Side-chain choices for a nanobody against an ArsR family regulator

A glycine was the most distinctive residue of this site on an ArsR family transcriptional regulator from Pseudomonadota. Lacking a side chain, it left the backbone of a short, acidic loop open to a binder, in this case a nanobody (VHH). All structures and binding effects described here were computed rather than measured, so however reasonable they look, they remain predictions.

Target sequence: MNNVIENPTLMANAEALRQNARDASQMLKAMSHPDRLMLLCQLADGAERSVSELEELTDLHQPSLSQQIGVLRREGLIEGRRDGKHMFYRVADARALAILQTLYEQFCGAP

Starting nanobody: EVQLVESGGGLVQPGGSLRLSCAASGFTFSDYYMGWFRQAPGQEREFVALISPDGGSTDYEDSAKGRFTISRDNAKNTVYLQMNSLKPEDTGVYFCAAGRIRIRDAGMPGYWGQGTQVTVSS

Predicted starting complex, target first:
């Protein structure tokens, strides 16, 4: 009967798989919130946008807008770049971009 | 400031060729899908061609296949569209476009050029 000590590579692989599932679940939870998904969709086209541009493009207003941006930044899904006195955001996670691409293709894509 | 500046448009007879260029600045060019769209008067902006960030993958709308070739030079931050065997239905304003995802329809690019006119007429 095998045990964990005799199969360190198998145990390491099983632990890596469990961690990957937790990471994917956490990312999906962050993306599934309607307000955060709207923000991600507005950034998925690749245009870097300021907070005021995001407010204009969405129904989100302060303080909710800042709270949702904060969650996305903490989860690593977006990142900010300072340009003078303004902060601009973009999608930071390549996996999130791939998921957003698939969502666009399924709901908005051309025939 | 992001800029996409198209050039190379003009008037050409059917069967002729044109090479469009788009010089990009203000963003990390090698992170972006680049592409070309065209718009005829009274029509929506339509997909023509795209190329992946590393240049390894391309895609074309059906009527462009075999006639048009998209390419990019990441060292020069420039994307090109070689258009051969041009037809009157290719007439329109050609826009350079950039996006972080595959840009197969006009909603996907985040950045656009101002366009260059291509007219195919006898």
């Amino acid at each position: 009967m095998n045990n964990v000590i005799e199969n360190p590579t198998l145990m390491a692989n099983a632990e890596a798989l469990r961690q990957n599932a937790r990471d994917a679940s956490q990312m999906l939870k962050a993306m599934s919130h309607p307000d955060r998904l709207m923000l991600l969709c507005q950034l998925a086209d690749g245009a870097e946008r300021s907070v005021s541009e995001l407010e204009e493009l969405t129904d989100l207003h302060q303080p909710s807008l800042s709270q949702q941006i904060g969650v996305l930044r903490r989860e690593g899904l977006i990142e900010g770049r300072r340009d003078g006195k303004h902060m601009f955001y973009r999608v930071a996670d390549a996996r999130a971009l791939a998921i957003l691409q698939t969502l666009y293709e399924q709901f908005c894509g051309a025939p | 400031e992001v800029q996409l500046v198209e050039s190379g448009g003009g008037l050409v007879q059917p069967g002729g060729s044109l090479r469009l260029s788009c010089a990009a600045s203000g963003f990390t060019f090698s992170d972006y899908y680049m592409g070309w769209f065209r718009q005829a008067p009274g029509q929506e902006r339509e997909f023509v061609a795209l190329i992946s960030p590393d240049g390894g993958s391309t895609d074309y709308e059906d009527s462009a296949k075999g006639r048009f070739t998209i390419s990019r030079d990441n060292a020069k931050n420039t994307v090109y569209l070689q258009m051969n065997s041009l037809k009157p239905e290719d007439t329109g304003v050609y826009f350079c476009a950039a996006g972080r995802i595959r840009i197969r329809d006009a909603g996907m690019p985040g950045y656009w050029g101002q366009g260059t006119q291509v007219t195919v007429s006898s």

Numbering is sequential along each chain and follows no antibody scheme. The glycine, target G46, lay in a loop with D45, A47 and E48. Nearby, target helices presented A44, L97, Q101 and Y104, and a strand supplied R90 and V91.

In the starting nanobody, CDR1 placed D31 in a salt bridge with target R90 and Y32 against target G46. CDR3 supplied the rest: binder R100, G110 and Y111 met the loop, while I101, R102, D105 and M108 lay along the helical surface from target L97 to Y104. Each design was made from the incumbent, the best design up to that point, and compared with it. Substitutions always refer to the binder.

1. P109→Y, in CDR3, was predicted to improve binding, and this design became the incumbent. Proline and tyrosine alike only grazed target D45, so direct contact did not explain the gain. The neighboring binder residue M108, however, now packed against target A44. Proline restricts the backbone, and replacing it may have let this stretch of CDR3 settle differently.

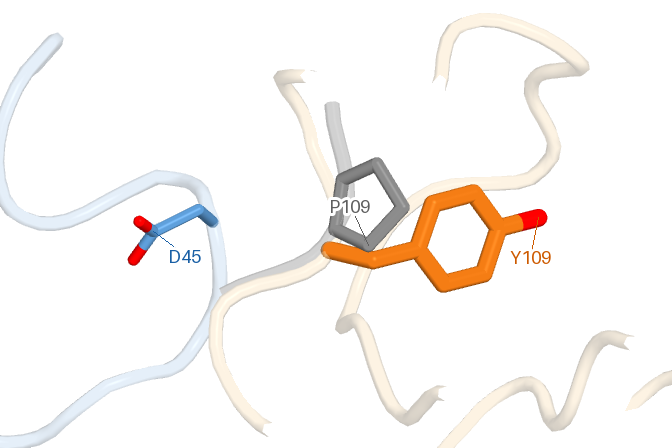
P109→Y beside target D45, with the old side chain in gray, the new one in orange and the target in blue. The close-ups each come from a single predicted structure, whose polar contacts are dashed; the discussion ignores those that don't recur across predictions.

2. R100→Y, in CDR3, was computed to be unfavorable, so the incumbent kept its arginine. That arginine lay against target G46 and L97, with its positive charge close to that of target R90. Tyrosine preserved the packing and replaced the like-charge pairing with a hydrogen bond to R90. The exchange looked chemically attractive, and the contacts did not account for the poorer result.

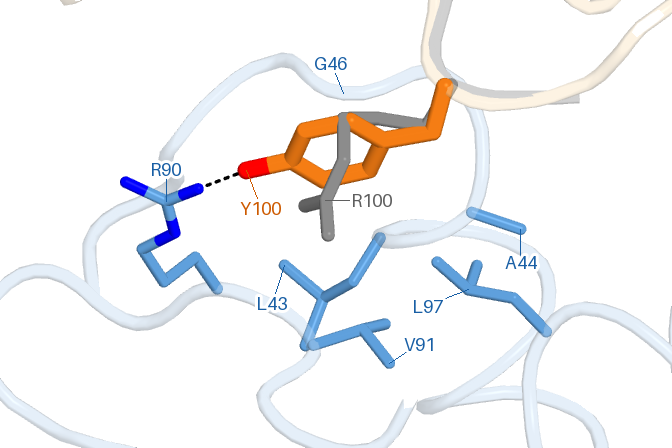
R100→Y among target A44, G46, R90, V91 and L97.

3. With Y32→H, in CDR1, predicted binding was essentially unchanged, and the incumbent stayed. Tyrosine had both rested on target G46 and hydrogen-bonded to its backbone, whereas histidine made only the hydrogen bond. A smaller polar ring therefore seemed adequate here, perhaps because it could still reach that backbone.

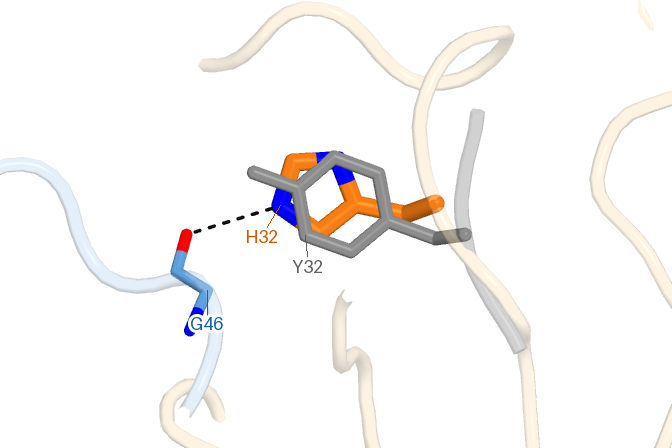
Y32→H next to target G46.

4. R100→Y + I101→L, both in CDR3, was computed to be favorable, and the pair was carried forward. Binder Y100 again traded the like-charge pairing for a hydrogen bond to target R90, and this time it packed against A44 as well as G46 and L97. Binder L101 touched target L97 and Q101, just as isoleucine had. Since this design differed from design 2 only by the leucine, that substitution made the difference in the presence of Y100. Leucine branches farther from the backbone than isoleucine, which may have given the adjacent ring room to seat itself.

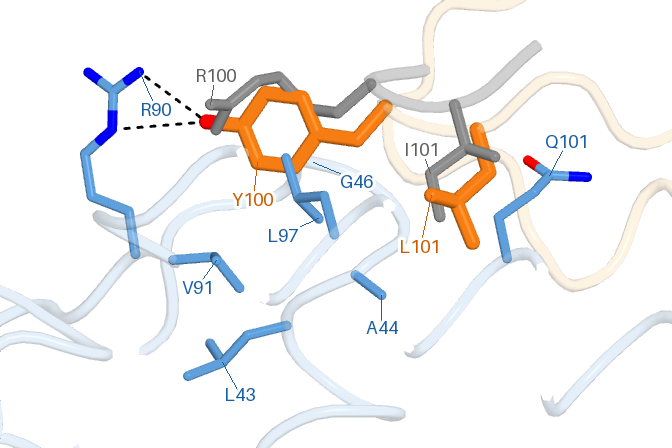
R100→Y + I101→L with target A44, G46, R90, L97 and Q101.

5. Predicted binding was reduced by A98→G + Y100→F, and neither CDR3 substitution was kept. Binder position 98 made only glancing contact with target D45 as either residue. Phenylalanine at 100 retained the packing against target A44, G46 and L97 and added V91, but it had no hydroxyl to offer R90. The lost hydrogen bond or a more flexible backbone at the glycine could have been responsible, and this design alone could not separate them.

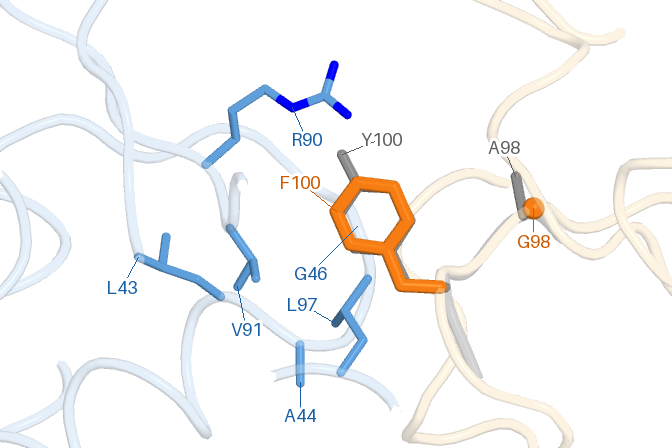
A98→G + Y100→F with target A44, G46, R90, V91 and L97.

6. M108→L, in CDR3, was predicted to impair binding and was dropped. Methionine had spanned target A44 and Y104, while leucine reached only Y104. Both side chains are hydrophobic and of similar volume, so the difference probably lay in shape: methionine is longer and unbranched, and can bend to touch separate surfaces.

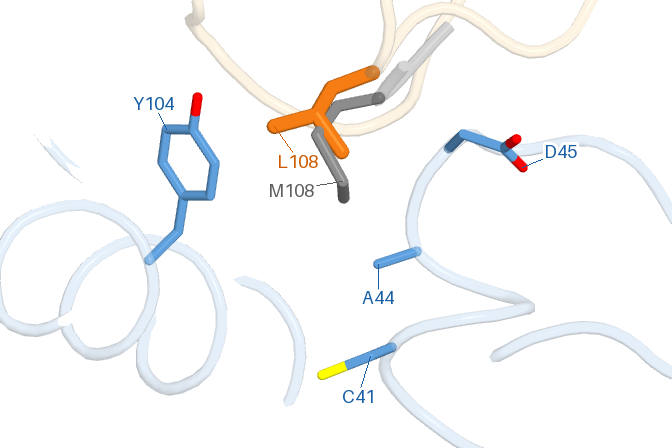
M108→L near target C41, A44, D45 and Y104.

7. Y100→W + D105→V, both in CDR3, was computed to be strongly unfavorable, and the incumbent stood. Binder Y100 had packed against target A44, G46 and L97 and bonded to R90, while binder D105 had hydrogen-bonded to target Y104. The variant could not be placed reliably on the target, so its contacts were unknown. Tryptophan may have been too bulky, and a valine side chain cannot form a hydrogen bond, but neither substitution could be blamed individually.

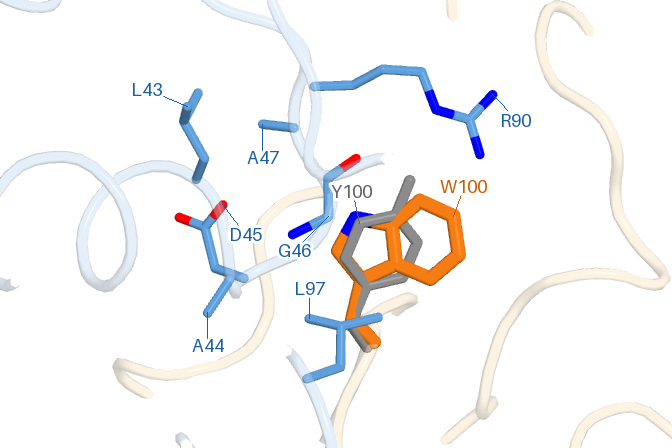
Y100→W with target A44, G46, R90 and L97.

8. I103→Y, in the middle of CDR3, greatly reduced predicted binding and was not retained. Isoleucine had leaned on target Y104. Tyrosine did so too and extended to target G109, packing against it and hydrogen-bonding to its backbone, but binder M108 lost its contact with target A44. The larger side chain may have shifted CDR3 away from its earlier seat. New contacts at a substituted position have to be weighed against losses elsewhere.

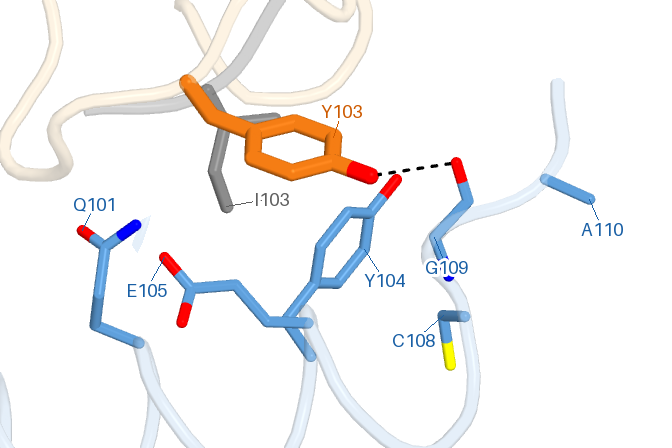
I103→Y beside target Q101, Y104, C108 and G109.

9. Y109→R was predicted to impair binding, so tyrosine remained. A positive side chain near target D45 might suggest a salt bridge, but arginine, like tyrosine, scarcely reached that residue. Binder M108 gained packing against D45, and nothing in these contacts clearly explained the decline.

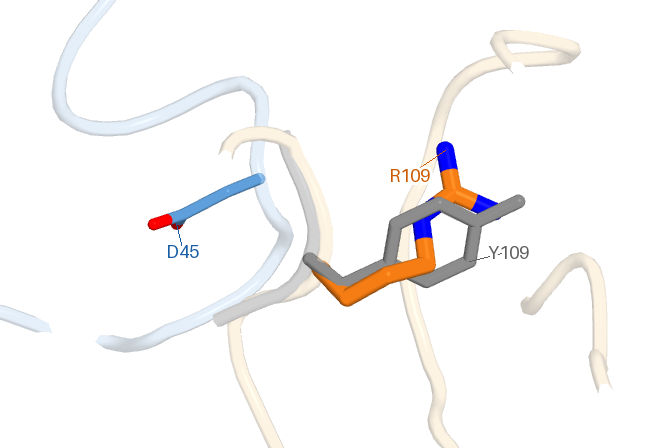
Y109→R near target D45.

10. On its own, Y100→F was computed to be unfavorable and was set aside. The ring still lay against target A44, G46 and L97, but the hydrogen bond to R90 was gone. Because the two residues differ only by a hydroxyl, this was the cleanest evidence that the hydroxyl contributed. It also showed that design 5 could have fallen behind without any effect from its glycine.

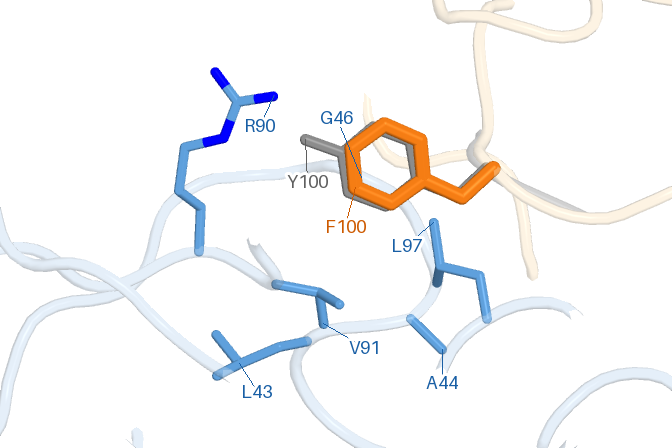
Y100→F among target A44, G46, R90 and L97.

11. Predicted binding was sharply reduced by Y111→S, at the end of CDR3, and the incumbent was kept. Tyrosine had covered target G46 and A47 and hydrogen-bonded to the backbone of E48. No dependable model of the complex emerged with serine. Although serine also bears a hydroxyl, it was presumably too short to deliver it to the same place, and it had no ring to lay over the loop.

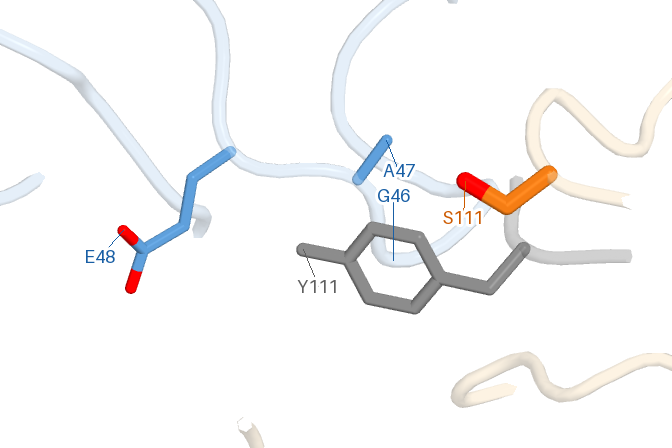
Y111→S laid onto the earlier design's pose, with target G46, A47 and E48.

12. Y100→M was predicted to impair binding and was not adopted. Methionine maintained contact with target G46 and L97 but gave up both the packing against A44 and the hydrogen bond to R90. A flexible hydrophobic chain apparently replaced only part of what the tyrosine supplied.

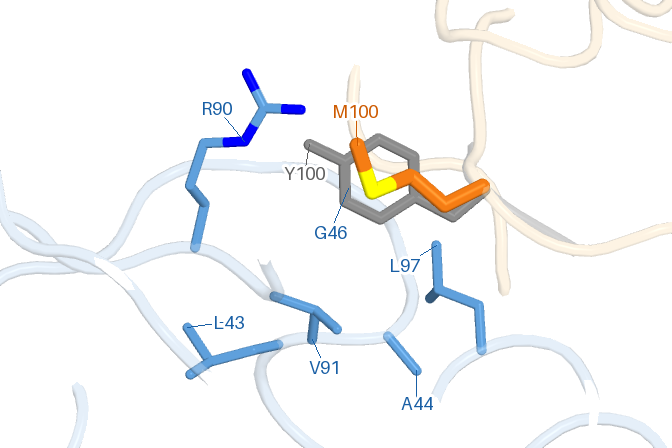
Y100→M with target A44, G46, R90 and L97.

13. With Y100→Q, predicted binding was reduced, and the incumbent held. Glutamine touched target G46 and L97 but not A44. Its amide could in principle accept a hydrogen bond from target R90, yet none appeared, suggesting that a polar group here needed the reach and orientation provided by the tyrosine ring.

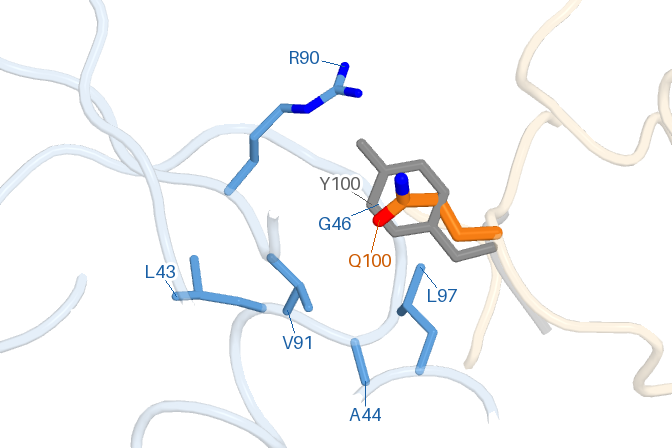
Y100→Q near target A44, G46, R90 and L97.

14. Y109→K was computed to be highly unfavorable and was discarded. Lysine, like tyrosine, only brushed target D45, and binder M108 picked up packing against D45 as it had in design 9. The contacts explained neither the size of the loss nor why it exceeded that with arginine. For both basic residues, proximity to an acidic residue failed to produce a salt bridge.

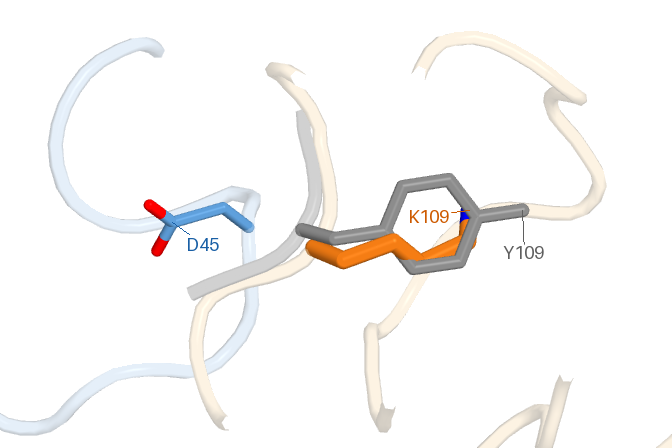
Y109→K beside target D45.

15. Y32→D was predicted to impair binding severely, so tyrosine stayed in CDR1. It had packed against target G46 and bonded to its backbone, whereas the aspartate variant had no trustworthy position on the target. Since histidine had been tolerated without the packing, that loss alone was an unlikely cause. Aspartate may have been unable to make the backbone hydrogen bond, or its charge may have been repelled by target D45 and E48.

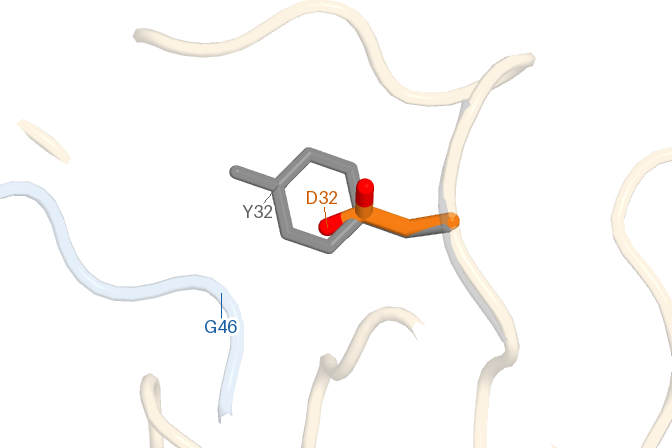
Y32→D laid onto the earlier design's pose, next to target G46.

16. Y111→A caused a large reduction in predicted binding and was rejected. A methyl group could hardly reproduce the tyrosine's coverage of target G46 and A47, and could not bond to the E48 backbone. The resulting complex was too uncertain to read contacts from. Together with the serine result, this suggested that the interface depended on a large side chain here, although the roles of ring and hydroxyl were not separated.

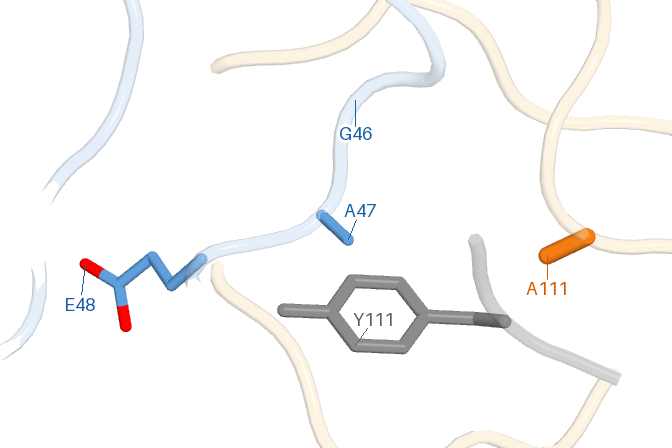
Y111→A with target G46, A47 and E48.

17. Y100→H was computed to be unfavorable, leaving the incumbent in place. Histidine packed against target G46 and L97 but lost the A44 contact and the bond to R90, probably because its ring was too short. The same exchange had been neutral at binder position 32, a reminder that how conservative a substitution is depends on its surroundings.

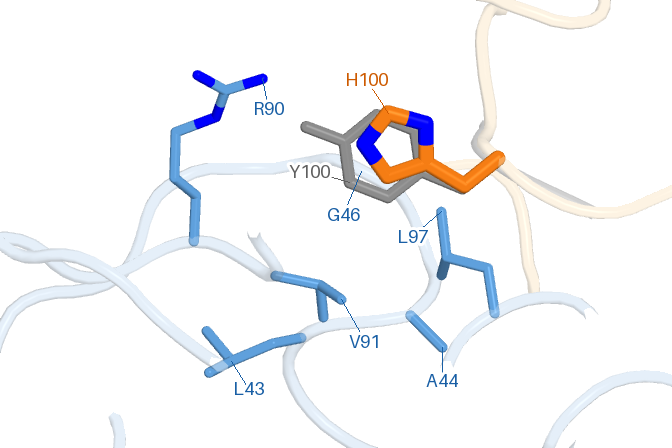
Y100→H among target A44, G46, R90 and L97.

18. Predicted binding was improved by I103→T, and this design became the incumbent. Threonine preserved the packing against target Y104 and added a hydrogen bond to it. Its neighbors adjusted too: binder Y100 gained contact with target V91, and binder L101 left target L97 for A44 and Y104. Threonine branches like isoleucine but is smaller and polar, so it may have engaged Y104 while letting CDR3 sit closer, in contrast to the bulky tyrosine of design 8.

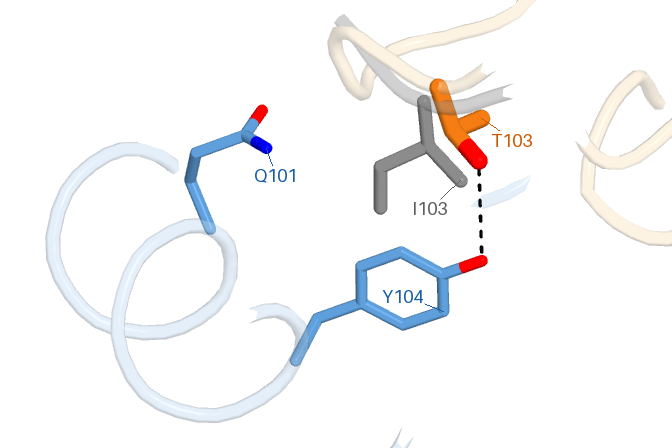
I103→T beside target Q101 and Y104.

Design 18 was the best overall. It carried R100→Y + I101→L + I103→T + P109→Y and was predicted to bind far better than the starting nanobody, although confidence in its modelled interface was only moderate.

Final nanobody: EVQLVESGGGLVQPGGSLRLSCAASGFTFSDYYMGWFRQAPGQEREFVALISPDGGSTDYEDSAKGRFTISRDNAKNTVYLQMNSLKPEDTGVYFCAAGYLRTRDAGMYGYWGQGTQVTVSS

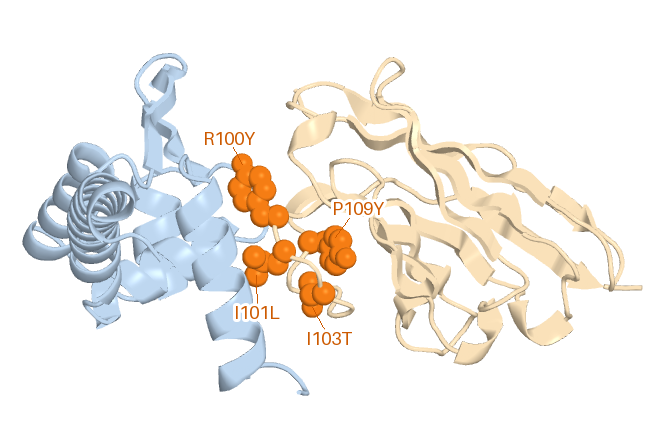
The whole final complex, with the target in pale blue, the binder in pale orange and the side chains that differ from the start as orange spheres.

Taken together, the predictions favored a binder that covered the target's glycine loop with rings and hydrogen-bonded to its backbone. Binder Y111 lay over target G46 and A47 and bonded to E48, binder G110 paired backbone to backbone with target D45, and either tyrosine or histidine at binder position 32 bonded to G46. At binder position 100 they favored tyrosine, provided leucine stood at 101, packed against target A44, G46, V91 and L97. Its hydroxyl appeared useful, though the bond to target R90 was not evident in the final model, nor was the starting salt bridge from binder D31.

Around target Y104, the favored arrangement combined packing with hydrogen bonds: leucine at binder position 101, a small polar threonine at 103 and a flexible methionine at 108 that also reached target A44. Binder D105 bonded to target Y104, and the backbone of binder R102 to target Q101, but neither position was tested alone. At binder position 109, tyrosine was preferred despite making little contact.

The predictions argued against small residues at binder position 111, aspartate at 32, a bulky ring at 103, leucine at 108, and proline or a positive charge at 109. They also disfavored replacing Y100 with phenylalanine, methionine, glutamine or histidine, or with tryptophan alongside valine at 105.